User: The target is a nuclear receptor domain-containing protein from Ditylenchus dipsaci.

Target sequence: MHNLNSFKNVEEKPKYCLVCLQPTHCMHYNIPSCYGCKSSFRRIILSGRRFTCYSENLASFKHVLRCRACRFDRSILMGMNPLFLKLPEGTDIDAICAEIANRRHYLSKKYKDAKQIWMQVMGAETSAASS

Starting binder: QKHDRQYHYIIEQMGFYAEFLKELEGSGDEEYVDRFLAYARRSIERQYNYVESQSSDDSDEKKYLKDKFRKFLRYLDDFERRRRRQ

Co-folded model of the target and the binder:
């Protein structure tokens, strides 16, 4: 039951999901992340469907938990790597990787607060370690 | 062919991390710079090692990825060294 990243067993133990900030001890798709965010990312990728959020509140972790579109975008921005997906035969992984890379580039330019989101995640880990 | 886009994904992520590190340094958020630098290094190492394990060929595309990976690690080392002098 090992993910595709078993060759890089890193002993670092994450404390918070980078996508939704819920507690986790797991890495999924190469970032600290919870099962819920792993599942959400995989389902959207495999479905071929894309969702739109008109409020576009990526900085709110509570909103991210309730919005498939923003959760997917946060997963992309935080670096979930589709290379680690187990994909059905015939799936165009190259197209998926290109889409994700293009979307990340777009999000990083559209959301000038990407730095703020990363600082929130890093700050949360610092606070937990201090307590 | 399939691997070209996978390699490009990792290379694009290197660029994203490098750009973001510059923003963190320039904004005065020093306490997070070292932590993000360590994260970025580990993230790219994991992804590179995964791709390396998927193929044993020596395609031009794979050699290009390896070259970019080595340059990215050197960039991070230089970034870290510069900060320690400050």
């Amino acid at each position: 039951m090992h993910n595709l990243n078993s060759f890089k067993n890193v002993e670092e133990k994450p404390k918070y999901c980078l996508v939704c900030l819920q507690p986790t001890h797991c890495m999924h798709y190469n970032i600290p992340s919870c099962y819920g965010c792993k599942s959400s990312f995989r389902r959207i990728i495999l479905s071929g469907r894309r969702f739109t959020c008109y409020s576009e509140n990526l900085a709110s972790f509570k909103h991210v938990l309730r919005c498939r579109a923003c959760r997917f975008d946060r997963s992309i921005l935080m670096g979930m790597n589709p290379l680690f997906l187990k994909l059905p035969e015939g799936t165009d992984i190259d197209a998926i990787c290109a889409e994700i890379a293009n979307r990340r580039h777009y999000l990083s330019k559209k959301y000038k607060d990407a730095k703020q989101i990363w600082m929130q995640v890093m700050g949360a880990e610092t606070s937990a370690a201090s307590s | 062919q399939k691997h070209d886009r996978q390699y490009h994904y990792i290379i694009e992520q290197m660029g994203f991390y490098a750009e973001f590190l510059k923003e963190l340094e320039g904004s005065g958020d020093e306490e997070y710079v070292d932590r993000f630098l360590a994260y970025a290094r580990r993230s790219i190492e994991r992804q590179y090692n995964y791709v390396e394990s998927q193929s044993s060929d020596d395609s031009d595309e794979k050699k290009y990825l390896k070259d970019k990976f080595r340059k990215f690690l050197r960039y991070l080392d230089d970034f870290e060294r510069r900060r320690r002098r400050q």

Model: All structures here are predictions, and every verdict on binding is computed from their interfaces, not measured.

User: What does Q1M do to the binder?

Model: Gln1 sits in a loop with no lasting target contact. The mutant ranks about level with the starting design, which remains the baseline. The pose shifts, but Met1 finds no steady partner either.

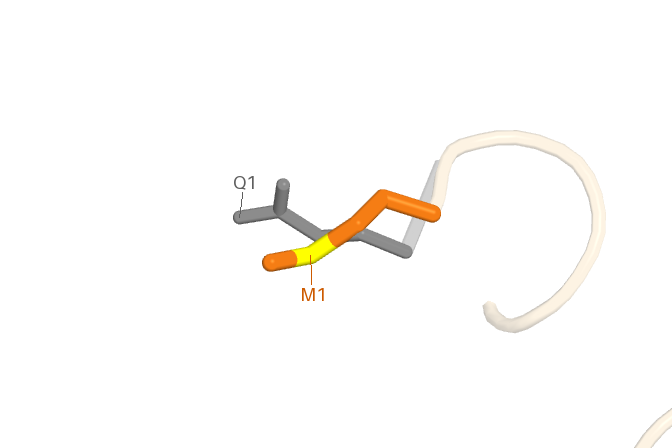
Q1M, with the old binder overlaid on the new pose, the old side chain gray and the new orange; target residues would be blue, but none is near enough. Here and below, any dashes link polar atoms that lie close in one sampled model; the description keeps to bonds found in a majority of the models.

User: And R5G, in helix 1?

Model: Arg5 rests against the target's Asp94 and Ala98. The mutant is far more likely to bind, by the model, and becomes the baseline. The backbone of binder residues 4 to 6 now hydrogen-bonds to Asp94, and binder His8 bonds to the target's Asn102. Removing the long side chain probably lets this end of the helix settle closer.

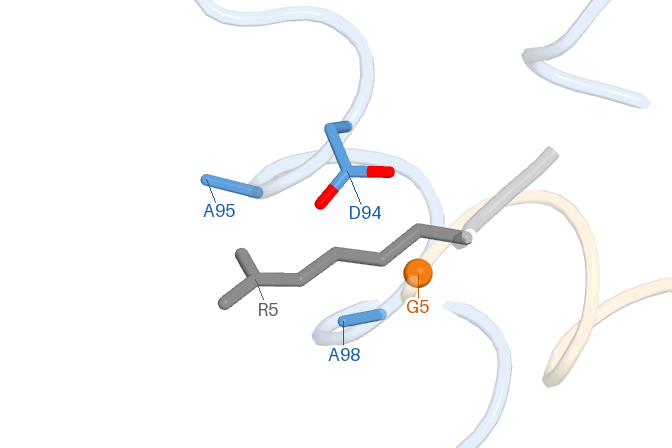
R5G beside target Asp94, Ala95 and Ala98.

User: What about Y50H, in helix 2?

Model: Tyr50 leans on the target's Leu83. This mutant scores below the baseline. His50 touches Leu83 and neighboring Phe84 and bonds to the Leu83 backbone, so its own contacts don't explain the drop, though a polar ring may suit this greasy patch less well.

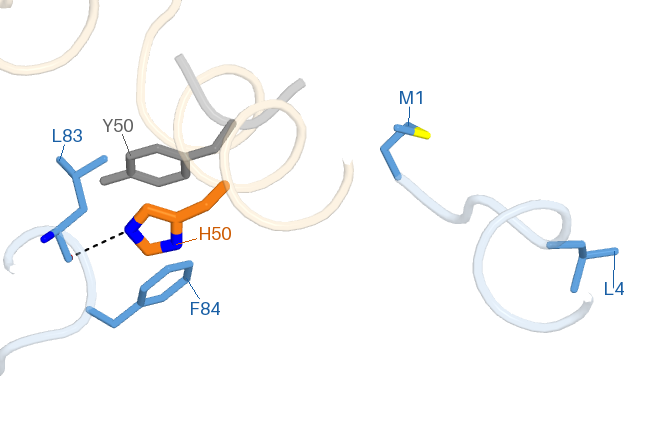
Y50H with target Leu83 and Phe84.

User: How does Q6L fare?

Model: Gln6 lies against the target's Leu83 and Cys97, and its backbone bonds to Asp94. The mutant underperforms in silico. Leu6 keeps the side-chain contacts, but the backbone bond goes, as does binder His8's bond to target Asn102, suggesting that the helix sits less snugly.

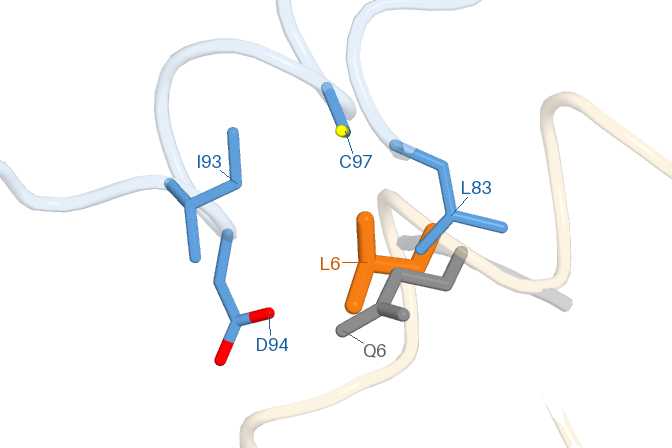
Q6L among target Leu83, Asp94 and Cys97.

User: What happens with F20Q?

Model: Phe20, in helix 1, nestles against the target's Lys115 and Trp118. The mutant ranks far lower. Gln20 only grazes Ala114 and Lys115 and loses Trp118. A flexible, polar side chain is probably a poor substitute for a ring on this surface.

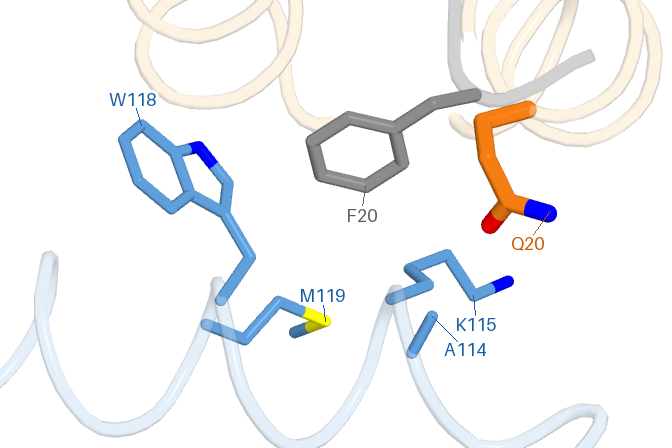
F20Q facing target Ala114, Lys115 and Trp118.

User: And E12P+E23Q together?

Model: In helix 1, Glu12 hydrogen-bonds to the target's His105, and Glu23 touches its Lys115. The pair ranks worse than the baseline. Both new residues only skim the target, and some backbone bonds to its Asp94 disappear. Proline may distort the helix, but the two effects can't be separated.

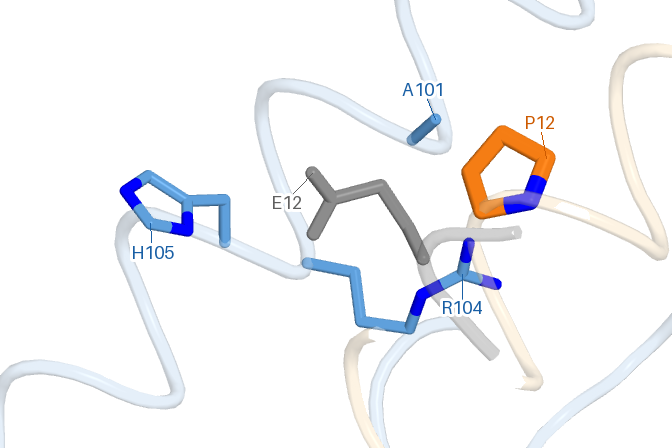
E12P near target Ala101, Arg104 and His105.

User: What about E12L alone?

Model: This also replaces the glutamate bonded to target His105. The mutant scores far below the baseline. Leu12 just brushes target Ala101, and the binder loses bonds from Asp4 and His8 too. Leucine cannot hydrogen-bond through its side chain, which likely matters at this polar spot.

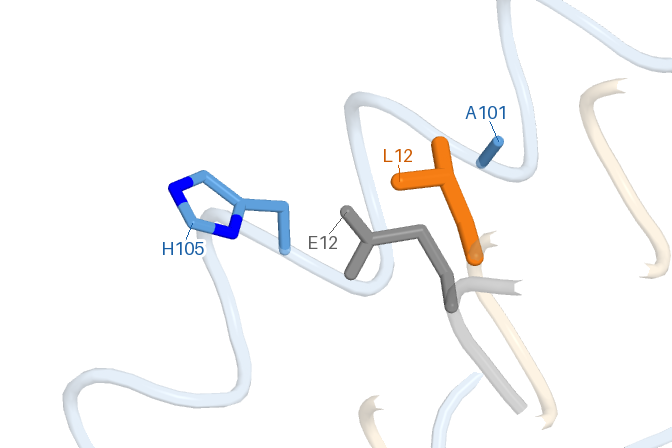
E12L with target Ala101 and His105.

User: Does R46H make a difference?

Model: Arg46, in helix 2, bonds to the target's Asn30 and touches Phe84. The ranking hardly moves, and the baseline stays. His46 keeps only the Phe84 contact, so the bond seems dispensable.

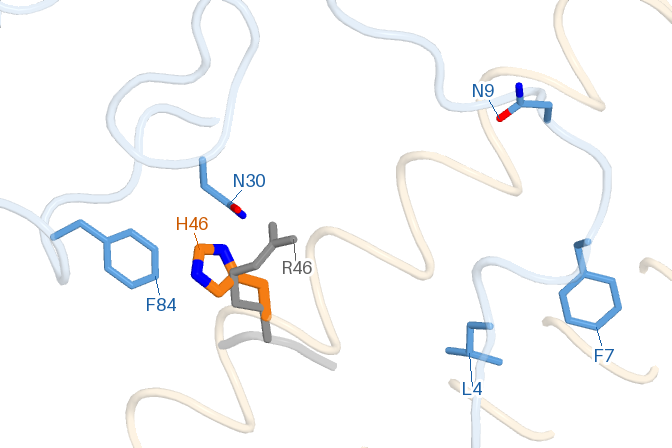
R46H near target Asn30 and Phe84.

User: And S43D, a turn earlier?

Model: Ser43 also hydrogen-bonds to target Asn30. By the model, this mutant is less likely to bind. Asp43 retains the bond, so the contacts offer no clear explanation; placing a charge there may carry a cost.

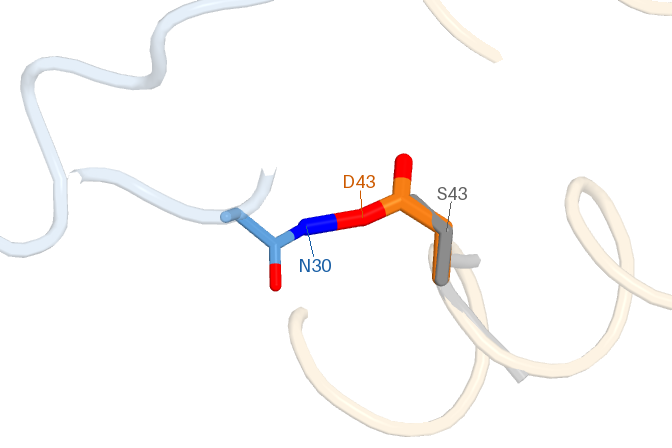
S43D beside target Asn30.

User: How about Q47I?

Model: Gln47, in helix 2, bonds to the target's Asn81 and lies against Leu83 and Phe84. The mutant ranks lower. Ile47 touches Asn30 and Phe84 but cannot bond to Asn81, and several helix 1 bonds vanish too. The site appears to prefer a polar tip.

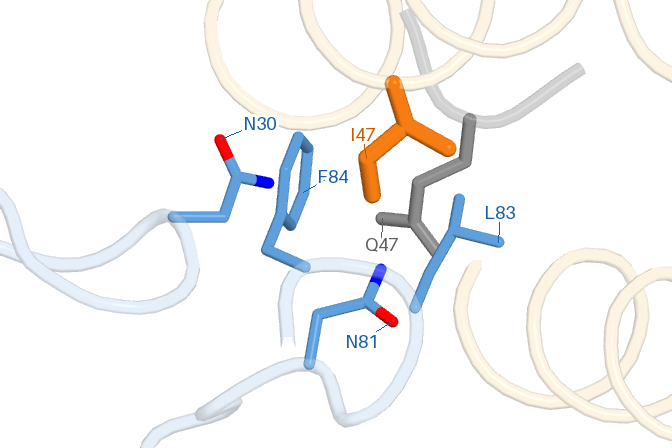
Q47I among target Asn30, Asn81, Leu83 and Phe84.

User: What does Y39D do?

Model: Tyr39, in helix 2, contacts the target's Met27 and Trp118 and bonds to the Asn30 backbone. The mutant scores about the same, leaving the baseline in place. Asp39 hardly reaches Trp118, while binder Arg35 gains a salt bridge to target Glu125, which may compensate.

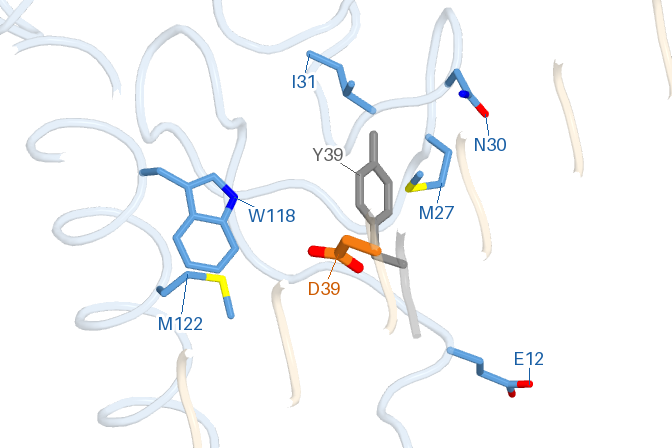
Y39D with target Met27, Asn30 and Trp118.

User: And G5K+F16L?

Model: Gly5's backbone bonds to the target's Asp94, while Phe16, further along helix 1, meets Arg104, Ser108 and Trp118. In silico, the pair underperforms. Lys5 touches Asp94 but the backbone bonds there are gone, and Leu16 keeps only Arg104. Renewed bulk at 5 or the missing ring at 16 could be responsible.

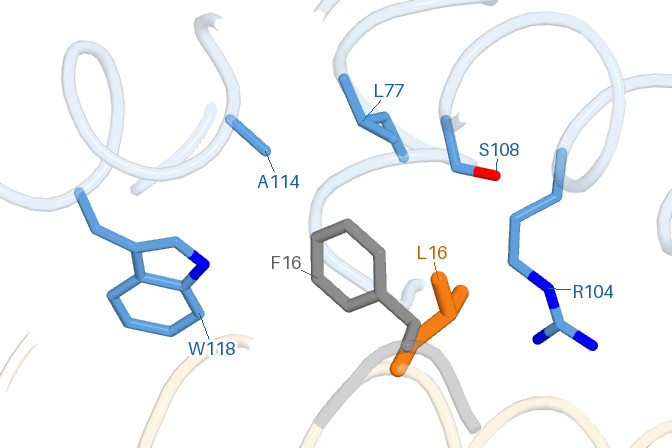
F16L near target Arg104, Ser108 and Trp118.

User: What comes of E12H?

Model: Glu12's partner is still target His105. The mutant ranks below the baseline, even though His12 bonds to both His105 and Arg104. With leucine also faring poorly, the inference is that glutamate's negative charge matters near these basic target residues.

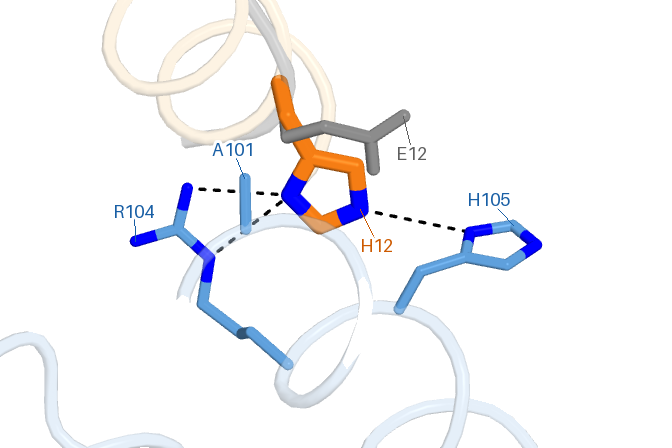
E12H facing target Arg104 and His105.

User: And Y50I?

Model: Tyr50 again starts against target Leu83. The mutant ties roughly with the baseline, which stays. Ile50 touches Phe84 instead. Given the histidine result, a hydrophobic side chain may matter more here than a ring.

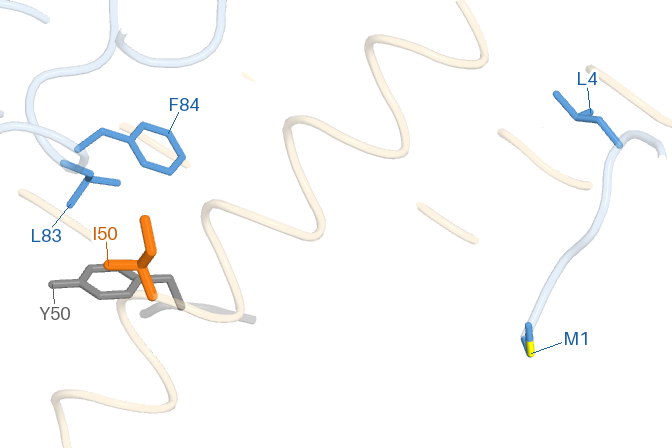
Y50I with target Leu83 and Phe84.

User: What about F20W?

Model: Phe20 lies on the target's Lys115 and Trp118. This mutant outperforms the baseline in silico and replaces it. Trp20 keeps both contacts and adds Ala114. Its broader ring probably covers more of the surface that glutamine left exposed.

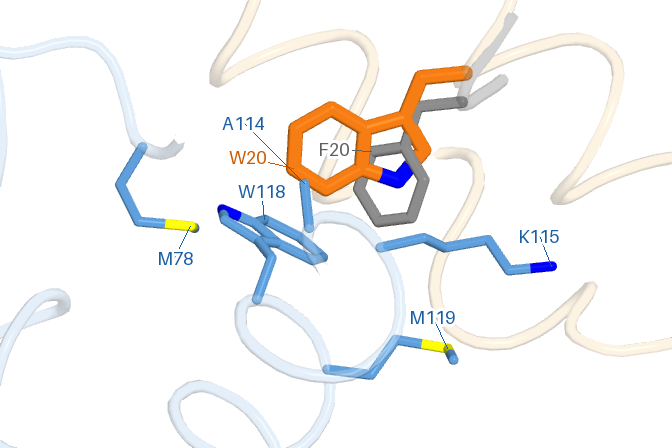
F20W against target Ala114, Lys115 and Trp118.

User: How does R42N+R46A turn out?

Model: Arg42, in helix 2, bonds to the backbone of target Asn9 and Val10 and touches Glu11. Arg46 now forms a salt bridge with Glu11 and bonds to Asn30. The mutant ranks worse. Asn42 has no stable partner, and Ala46 only grazes Phe84. Losing both positive charges near Glu11 may hurt, though neither change can be singled out.

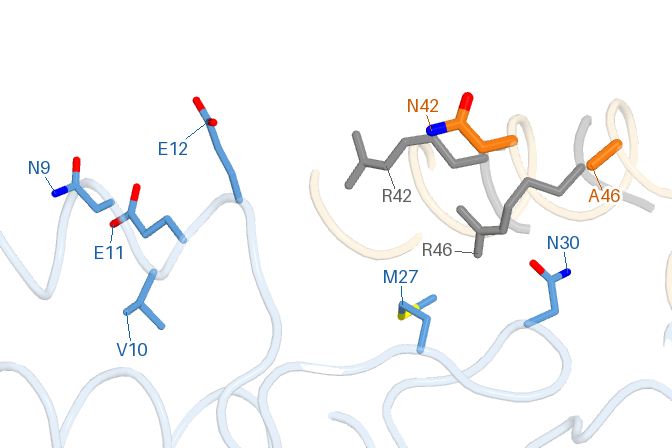
R42N+R46A near target Asn9, Val10, Glu11 and Asn30.

User: And A38M?

Model: Ala38, in helix 2, makes no steady target contact. The mutant scores below the baseline. Met38 makes none either, and although binder Tyr9 loses a bond to the target's Gly79 backbone, the cause is unclear.

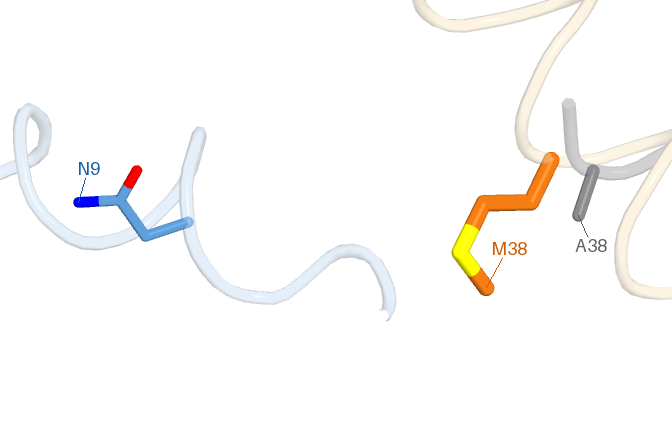
A38M near target Asn9.

User: What about Y9F+Q47E?

Model: Tyr9, in helix 1, sits among the target's Asn81, Pro82, Ile100 and Ala101, bonding to the Gly79 and Met80 backbone. Gln47 bonds to Asn81 and touches Asn30 and Phe84. The pair ranks higher and becomes the baseline. Phe9 gives up the hydroxyl's bonds but keeps the pocket and adds Arg104, while Glu47 bonds to both Asn30 and Asn81. Either a better-suited ring or the extra polar bond could account for the gain.

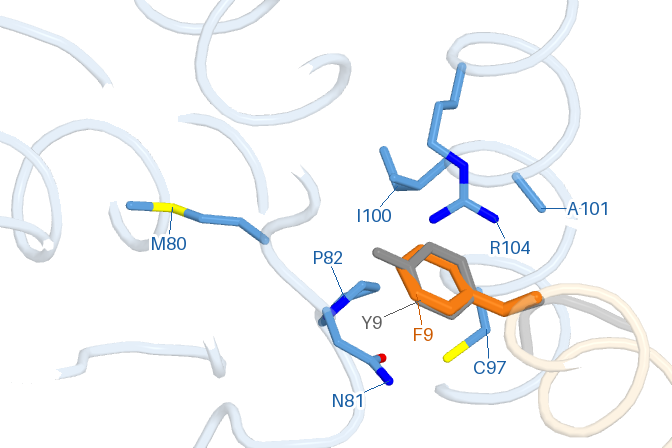
Y9F among target Asn81, Pro82, Ile100, Ala101 and Arg104.

User: And H8K+R35M?

Model: His8 bonds to the target's Asn102. Arg35 forms salt bridges with the target's Glu12 and Glu125 and touches Met122. The mutant ranks about even, so the baseline stands. Lys8 keeps the Asn102 bond, and Met35 retains only Met122. A new salt bridge from binder Glu23 to target Lys115 may offset the lost ones.

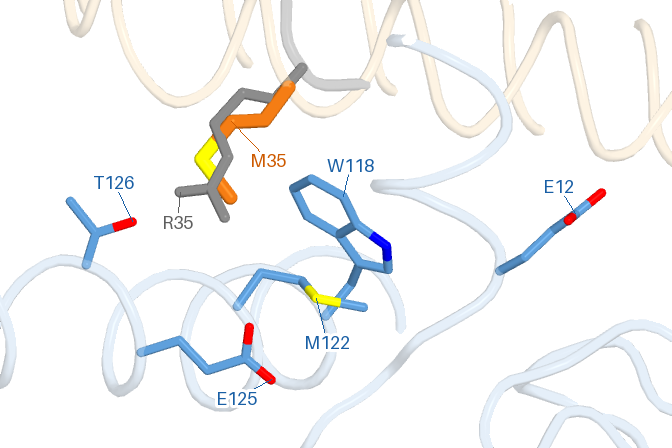
R35M with target Glu12, Met122 and Glu125.

User: Which design is best overall?

Model: The one carrying R5G+Y9F+F20W+Q47E. It ranks far better than the start, and its predicted interface is confident.

Final binder: QKHDGQYHFIIEQMGFYAEWLKELEGSGDEEYVDRFLAYARRSIEREYNYVESQSSDDSDEKKYLKDKFRKFLRYLDDFERRRRRQ

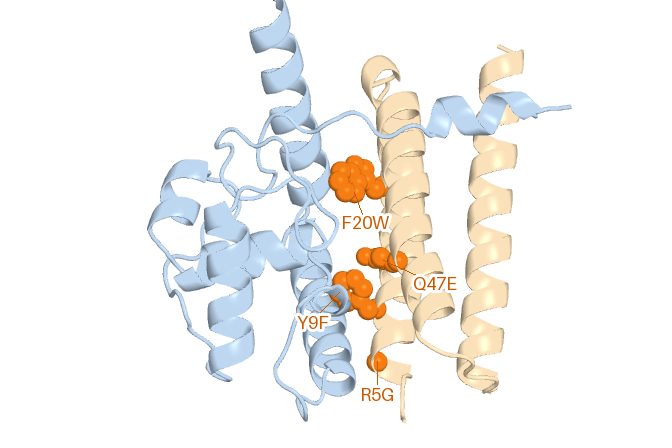
The final complex, with the target pale blue, the binder pale orange and side chains that differ from the start as orange spheres.

User: So what does this target want from a binder?

Model: On helix 1, the predictions favor glycine at 5, with Gln6 retained, so the backbone can reach target Asp94. They favor glutamate at 12 beside target His105 and a large aromatic at 20 against target Lys115 and Trp118. The rings at 9 and 16 are worth keeping, though neither position was changed alone.

On helix 2, they favor serine at 43 and a polar tip at 47 for the target's Asn30 and Asn81, plus tyrosine or isoleucine at 50 by its Leu83 and Phe84. Keeping the arginines near target Glu11 looks prudent, while Tyr39 appears replaceable.

The predictions argue most strongly against leucine at 12, glutamine at 20 and arginine at 5. They also disfavor leucine at 6, histidine at 12 or 50, methionine at 38, aspartate at 43 and isoleucine at 47.